Scientist: How does a nanobody grip a surface that mixes acidic and amide side chains with exposed greasy ones? Charged groups give up water reluctantly, while aromatic rings favor cover. Our target is a DUF4158 domain-containing protein from an uncultured Thiodictyon species, and both chains are numbered sequentially, with no antibody scheme.

The target sequence: MKRCWDEQELIEHWTFFAAEQPLLGNRTDRGRIGVAVLLKFFRINARFPRYHGDVPGPVLAFVGEQLSVPPVVWFDYDLTGRSSKRDR

The starting nanobody: QVQLVESGGGLVQAGGSLRLSCAASGITFSDYYMAWYRQDPGKQRALVARISTKGKTAYDDSVKGRFTISRDNAKNTVHLQMNSLKPEDTAVYYCNALRFGSGTQYWGQGTQVTVSS

Folding the sequences together gives this model.
């Protein structure tokens, strides 16, 4: 995916609103940041991430800060497990 | 000491307008993304509008064309112009400041907006 994101691009493509809140639901922090990233990543790239590094650090920071989830928690989301398959 | 102080809320009839203001102190205001969130009773806070440090905006679909977020870095204020108000806009509105990269985030105490039909 695109590696460099300025503020304009971040707010345009990586902002979460009320319509997206039900998709994040009552999940753990790991589930919330996982689903949040999968949702926006797919809308931008028409595919899911294949590994955690597919998502640039500044993007993870922007997403995690909006959700009040430490961005590092993204690396605990199992991209190959049952939770990921269900969230897709 | 950081403070975000909202004002401009109140009771208004449907179709009317309100202008919310948020005065920030204790931060380098120009470094912060500013936002307005709302909270309905029994629900989580939801983003209404956000404005970047460079003035780029994003809006919830339910308020596009009716609400406008703006900032004045010289006065350390962010505003929400709320036009064509509907009863479903009734909520407590909160000012939010987010310093991208650091994770530093601040909230105001909220201002009540009540729209009567």
């Amino acid at each position: 995916m695109k590696r460099c994101w300025d503020e304009q691009e971040l707010i345009e493509h990586w902002t979460f609103f009320a319509a997206e809140q039900p998709l994040l639901g009552n999940r753990t922090d790991r589930g919330r940041i996982g689903v949040a990233v999968l949702l926006k990543f797919f809308r931008i790239n028409a595919r899911f991430p294949r590994y955690h590094g597919d998502v640039p650090g500044p993007v993870l920071a922007f997403v995690g800060e909006q959700l009040s989830v430490p961005p590092v928690v993204w690396f605990d989301y199992d991209l190959t497990g049952r939770s990921s398959k269900r969230d897709r | 000491q950081v403070q975000l102080v909202e004002s401009g809320g109140g009771l208004v009839q449907a179709g009317g307008s309100l202008r919310l203001s948020c005065a920030a102190s204790g931060i380098t205001f120009s470094d912060y993304y500013m936002a307005w969130y709302r909270q309905d009773p029994g629900k989580q806070r939801a983003l209404v509008a956000r404005i970047s440090t460079k003035g780029k905006t994003a809006y919830d679909d339910s308020v596009k064309g009716r609400f406008t977020i703006s900032r004045d870095n010289a006065k350390n204020t962010v505003h929400l112009q709320m036009n064509s108000l509907k009863p479903e806009d009734t909520a407590v509105y909160y000012c939010n400041a987010l310093r991208f990269g650091s994770g530093t985030q601040y909230w105001g105490q909220g201002t009540q907006v009540t729209v009567s039909s």

Colleague: Every structure and outcome here is computed, and no binding has been measured. At the start, the nanobody's CDR2 lies along the target's helical Glu7, Gln8 and Ile11. Its CDR3 meets another helical stretch at Ala61, Phe62 and Glu65, and its framework covers the target's Phe17 and Ala18. Each round mutates the nanobody and is compared with the incumbent, the best design so far.

Scientist: What does R99V do in CDR3?

Colleague: It is predicted to weaken binding. Arg99 only grazes the target's Glu65, yet with valine the complex has no reliable placement. Perhaps the positive charge helps near that acid.

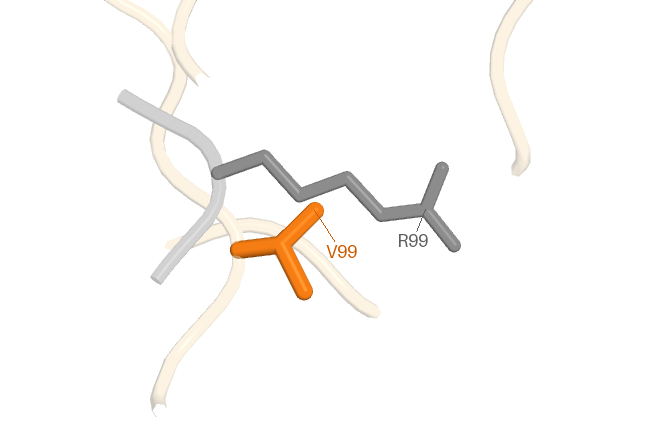
R99V, with no target residue near enough to draw; close-ups show old side chains in gray, new ones in orange and target residues in blue. In every panel, a dashed line is a polar contact in that particular model; the text goes by what most predictions agree on, which may be fewer bonds.

Scientist: And R99T together with G101S?

Colleague: Weaker binding is predicted, again without a dependable structure. Threonine is polar but uncharged, and serine adds a side chain where Gly101 hydrogen-bonds through its backbone to the target's Glu65. Either could be responsible.

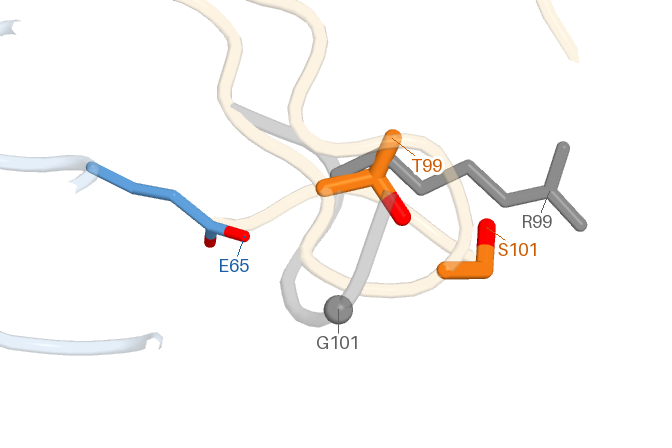
R99T and G101S laid onto the earlier design's pose, with target Glu65.

Scientist: What about R99H?

Colleague: Histidine is also expected to weaken binding, and the docking is uncertain. It is shorter than arginine and mostly neutral, so all these replacements fit a need for reach or charge, though a role in shaping the loop is possible too.

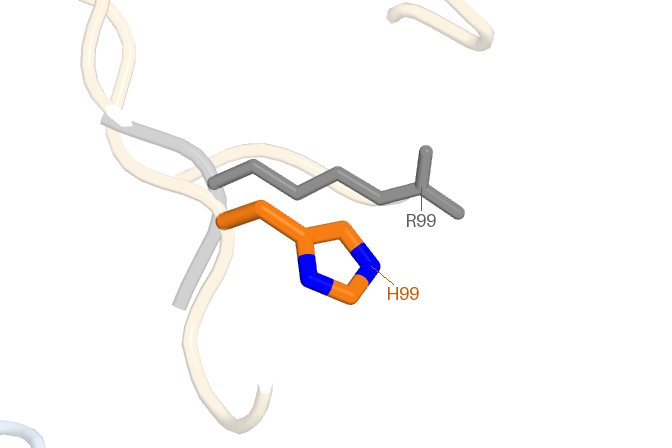
R99H, with no target residue close enough to show.

Scientist: How does R50W fare in CDR2?

Colleague: It is predicted to strengthen binding and becomes the incumbent. Arg50 rests against the target's Ile11, whereas tryptophan reaches Thr15, Phe62 and Gln66, plausibly covering more surface with its broad ring. The nanobody's Tyr33 gains a hydrogen bond to the target's Glu7, while Thr53 loses one and Lys56 slips off Gln8.

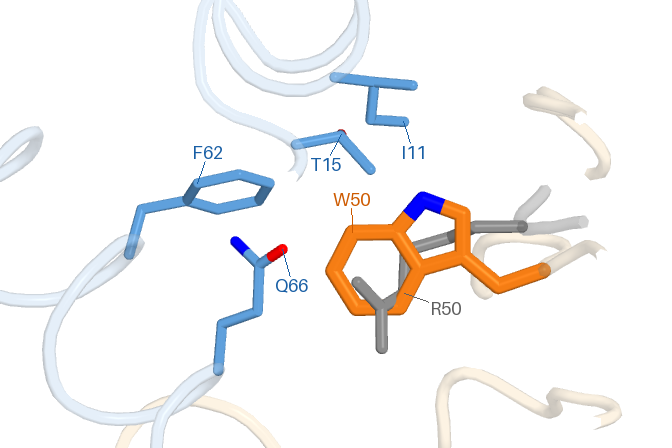
R50W among target Ile11, Thr15, Phe62 and Gln66.

Scientist: Suppose W50R is combined with K54G, also in CDR2?

Colleague: That pair is predicted to weaken binding sharply, with no trustworthy complex. It removes the tryptophan ring and a lysine at the fringe of the target's Glu7. The starting design docks with Arg50, so I suspect the glycine, which drops a charge and may loosen the loop.

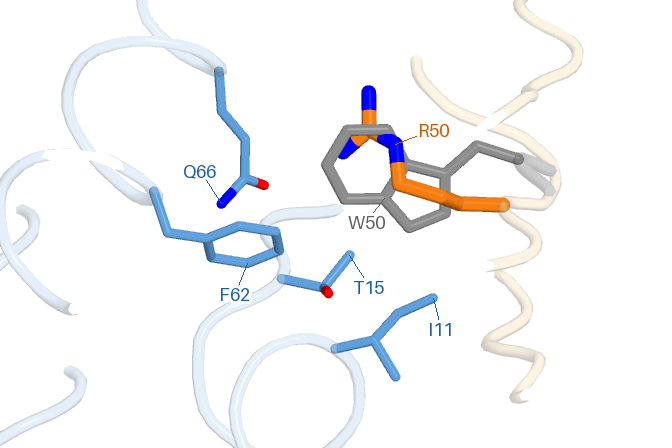
W50R with target Ile11, Thr15, Phe62 and Gln66.

Scientist: What happens with S102Y in CDR3?

Colleague: Predicted binding weakens greatly. Ser102 just skims the target's Glu65, and the tyrosine variant cannot be placed with confidence. So slight a contact doesn't explain the loss.

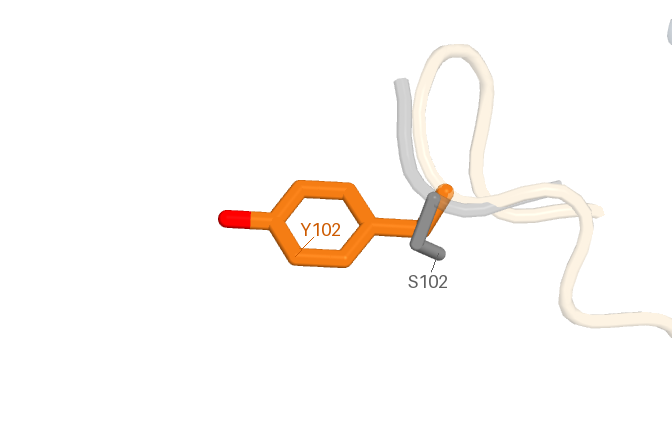
S102Y, with no target residue within drawing range.

Scientist: And F100K, in the same loop?

Colleague: It is predicted to weaken binding severely. Phe100 lies against the target's Phe62 and Glu65, and with lysine no convincing arrangement emerges. A positive charge might seem to suit the glutamate, but the ring's flat, nonpolar face probably matters more.

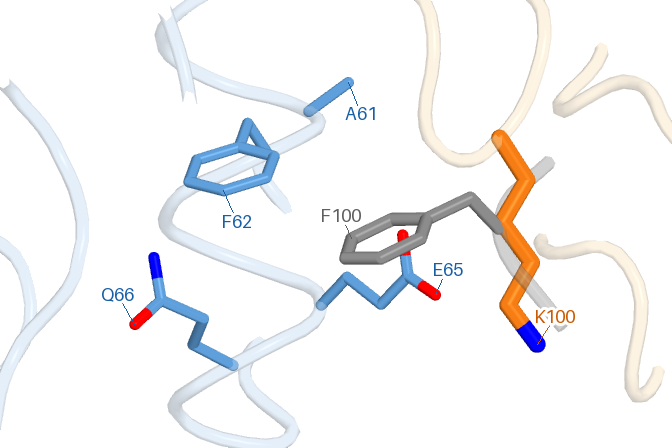
F100K beside target Ala61, Phe62, Glu65 and Gln66.

Scientist: What does A58L do in CDR2?

Colleague: The prediction is much weaker binding. Ala58 sits against the target's Phe17, and leucine leaves the binding mode unresolved. There may be room for little more than a methyl group.

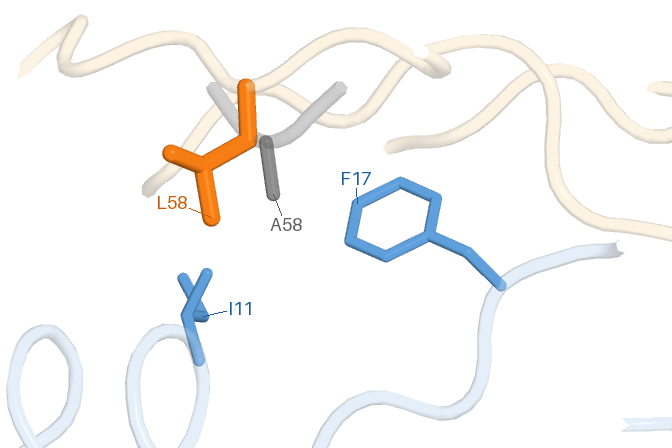
A58L near target Ile11 and Phe17.

Scientist: How about K56F, nearby?

Colleague: Binding is predicted to strengthen, so Phe56 joins Trp50 in the incumbent. Lys56 only brushes the target's Glu7, Gln8 and Ile11, while phenylalanine settles against Glu7 and Gln8. Those polar residues have hydrocarbon stems, which a ring may cover better than a mobile lysine does.

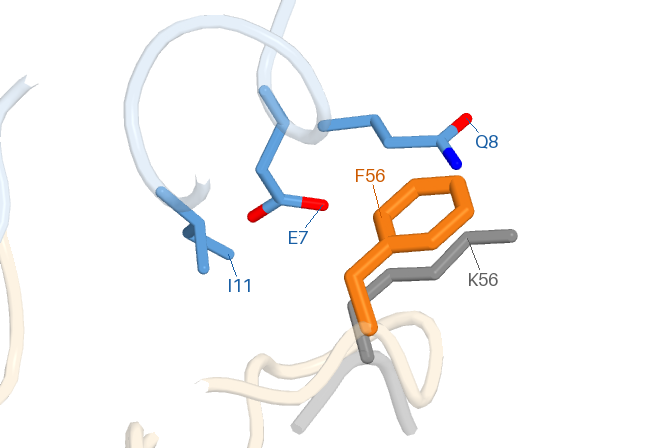
K56F with target Glu7, Gln8 and Ile11.

Scientist: What of S52Y in CDR2 with G101T in CDR3?

Colleague: Together they are expected to weaken binding drastically, and the structure becomes unreliable. Ser52 hydrogen-bonds to the target's Glu7, and the Gly101 backbone to Glu65. Both mutations add bulk at a close polar contact, so I can't assign the blame.

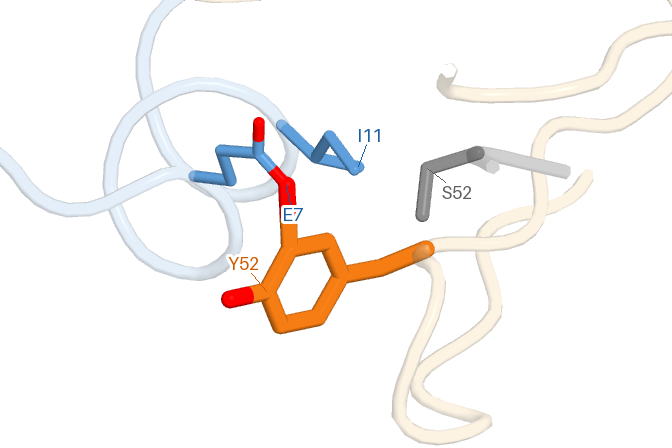
S52Y next to target Glu7 and Ile11.

Scientist: What does S102Y do now that Phe56 is present?

Colleague: It leaves predicted binding essentially unchanged, and the incumbent stays. Tyrosine, like serine, hardly reaches the target's Glu65. The earlier penalty evidently depends on the background or on uncertainty in the modelling, and tyrosine helps in neither case.

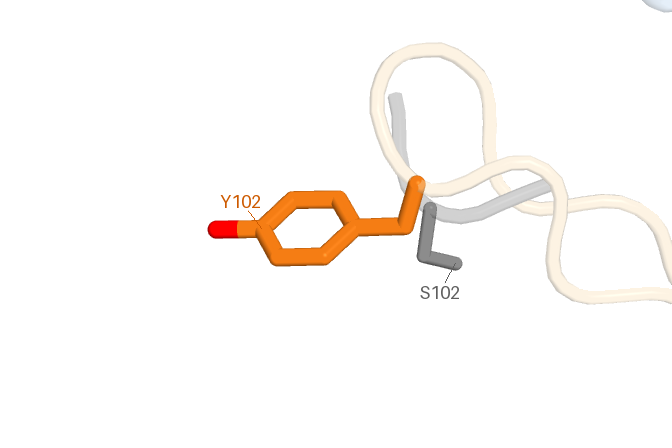
S102Y, with no target residue near enough to appear.

Scientist: And W50Y with Y59V, both in CDR2?

Colleague: This combination is predicted to weaken binding. Trp50 by now hydrogen-bonds to the target's Thr15 and contacts Phe62 and Gln66. Tyrosine keeps Phe62 and picks up Ile11, but gives up Thr15 and Gln66, while position 59 stays at the edge of Phe17. The nanobody's Thr53 and Lys54 gain hydrogen bonds to Glu7, and its Tyr33 leaves Ile11. The smaller ring may fit less well, though valine could contribute.

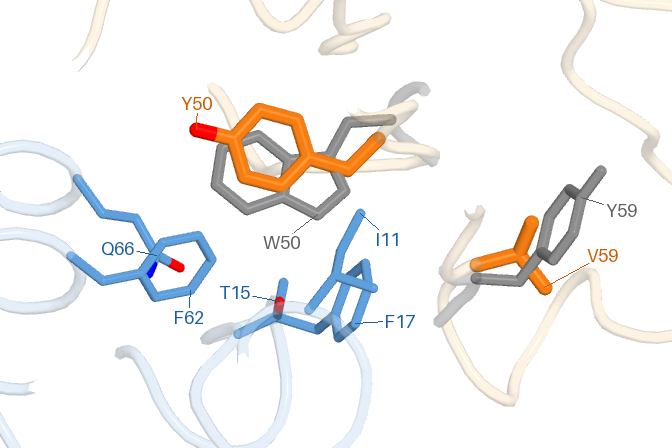
W50Y and Y59V with target Ile11, Thr15, Phe17, Phe62 and Gln66.

Scientist: What about S52D alone?

Colleague: A large weakening is predicted, with no credible docking. Serine's hydroxyl can donate a hydrogen bond to the target's Glu7. Aspartate normally cannot, and it would put one negative charge beside another.

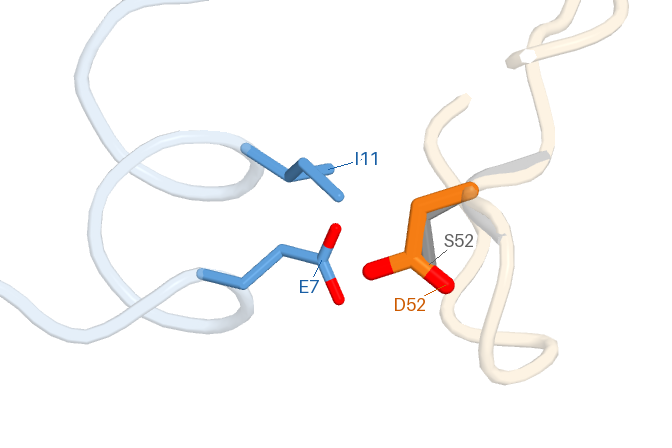
S52D laid onto the earlier design's pose, with target Glu7 and Ile11.

Scientist: How does Y59W fare?

Colleague: Modelled binding weakens. Either ring makes only glancing contact with the target's Phe17, so the extra bulk adds no packing. Far away in CDR3, Gln105 loses its hydrogen bond to the target's Ser68, hinting at a shift of the whole nanobody.

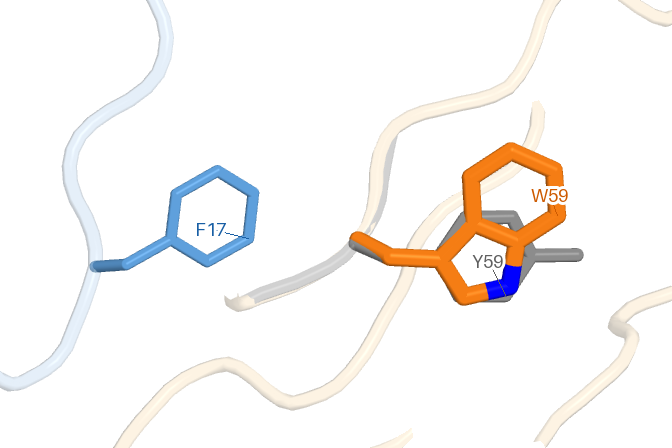
Y59W beside target Phe17.

Scientist: And A58W?

Colleague: It is predicted to weaken binding heavily. Ala58 nestles against the target's Thr15 and Phe17, and the tryptophan variant finds no secure position. As with leucine, crowding is the likely cause.

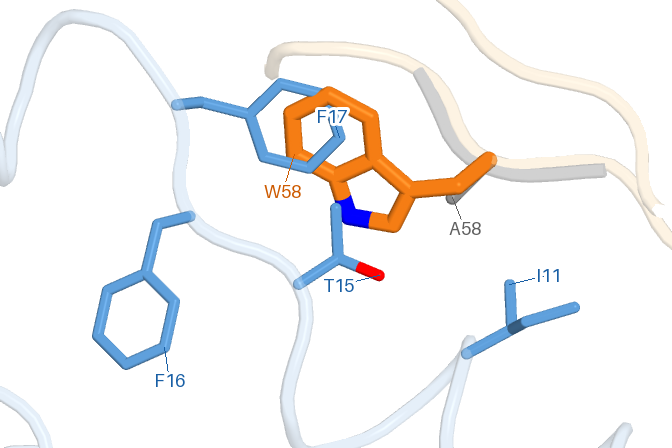
A58W laid onto the earlier design's pose, with target Ile11, Thr15, Phe16 and Phe17.

Scientist: What does F100P do?

Colleague: Far weaker binding is expected. Proline loses the ring's contact with the target's Phe62, scarcely meets Glu65, and may constrain CDR3. The nanobody's Trp50 also loses its hydrogen bond to Thr15, and Tyr33 leaves Ile11. New bonds from Thr53 and Lys54 to Glu7, and Leu98 moving against Glu65, don't compensate.

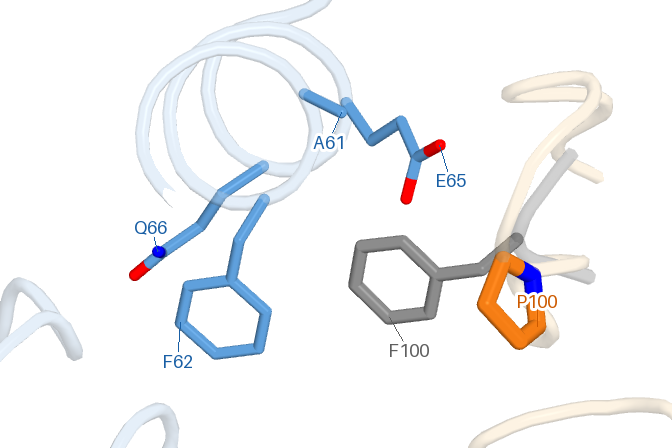
F100P with target Ala61, Phe62, Glu65 and Gln66.

Scientist: Suppose W50R is paired with Y59V?

Colleague: The pair is predicted to strengthen binding and becomes the incumbent, keeping Phe56. Arg50 returns to the target's Ile11, giving up tryptophan's contacts, and Val59 remains marginal to Phe17. The nanobody's Thr53 and Lys54 hydrogen-bond to Glu7, and Ala58 gains contact with Ile11 as Tyr33 loses it.

The same Glu7 bonds appear with Tyr50 and Val59, so they can't be the whole explanation. That comparison does show arginine outdoing tyrosine alongside Val59, perhaps because its charge suits an acidic site. Valine's own contribution is not isolated.

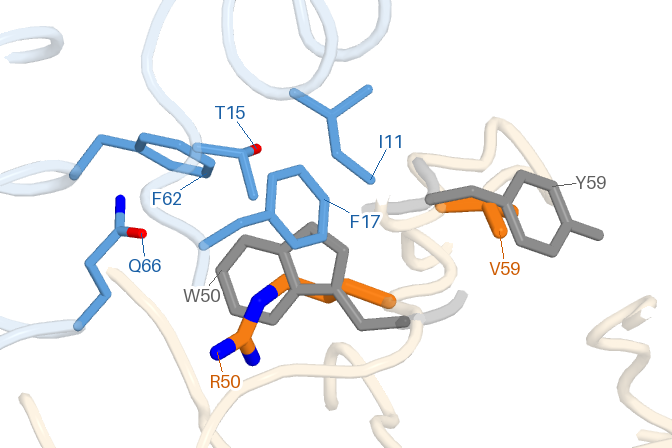
W50R and Y59V with target Ile11, Thr15, Phe17, Phe62 and Gln66.

Scientist: What about F100S with S102N?

Colleague: Predicted binding weakens steeply. Phe100 spans the target's Phe62, Glu65 and Gln66, whereas serine only grazes Glu65. The nanobody gains hydrogen bonds from Asn102 and Gln105 to Glu65 and from Thr53 to Glu7, and Tyr33 regains Ile11, but these don't rescue it. Given the lysine and proline results, losing the ring is the likelier cause.

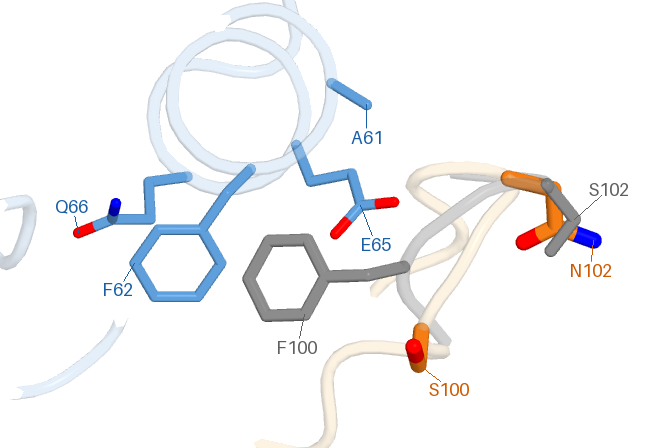
F100S and S102N with target Ala61, Phe62, Glu65 and Gln66.

Scientist: And G103L in CDR3?

Colleague: It is predicted to weaken binding markedly. Glycine has only slight contact with the target's Glu65, while leucine presses against Glu65, Pro70 and Pro71, and the nanobody's Gln105 bonds to the Glu65 backbone. However, Phe100 moves from Glu65 and Gln66 toward the target's Leu10 and Pro58, and Leu98 leaves Gln66. The new packing seems to come at the price of a displaced loop.

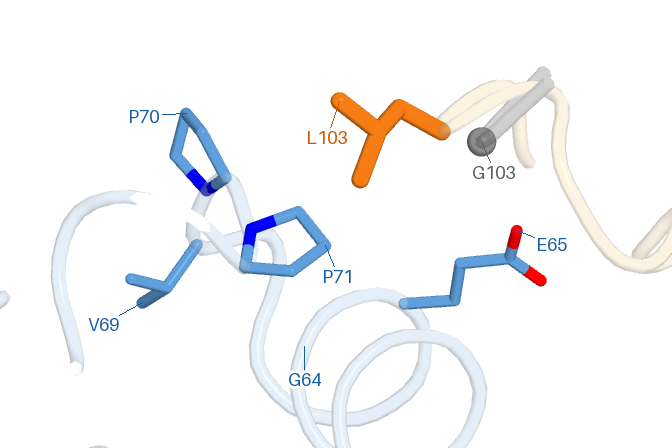
G103L with target Gly64, Glu65, Val69, Pro70 and Pro71.

Scientist: Which design comes out best overall?

Colleague: The one with K56F and Y59V, with position 50 back at arginine. It is predicted to bind far more strongly than the start, with a confidently modelled interface.

Its sequence: QVQLVESGGGLVQAGGSLRLSCAASGITFSDYYMAWYRQDPGKQRALVARISTKGFTAVDDSVKGRFTISRDNAKNTVHLQMNSLKPEDTAVYYCNALRFGSGTQYWGQGTQVTVSS

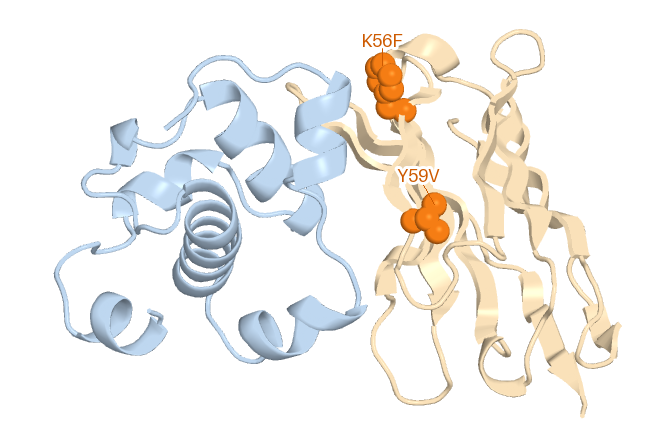
The final complex, with the target pale blue, the nanobody pale orange and side chains that differ from the start as orange spheres.

Scientist: So what does this target want from a binder?

Colleague: The predictions favor hydrogen-bond donors around the target's Glu7, supplied by the nanobody's Tyr33, Ser52, Thr53 and Lys54 backbone, with Phe56 covering Glu7 and Gln8. They favor a small Ala58 against the target's Ile11, Thr15 and Phe17, with framework Leu47 and Asp60 also on Phe17. Position 50 depends on context: tryptophan helps in the starting design, but arginine does best when paired with Phe56 and Val59.

In CDR3, they favor aromatic Phe100 across the target's Phe62, Glu65 and Gln66, with Arg99 retained and the Gly101 backbone bonding to Glu65. They disfavor an acid at 52, bulk at 58 or 103, tryptophan at 59, and above all losing the ring at 100, even when new hydrogen bonds form elsewhere.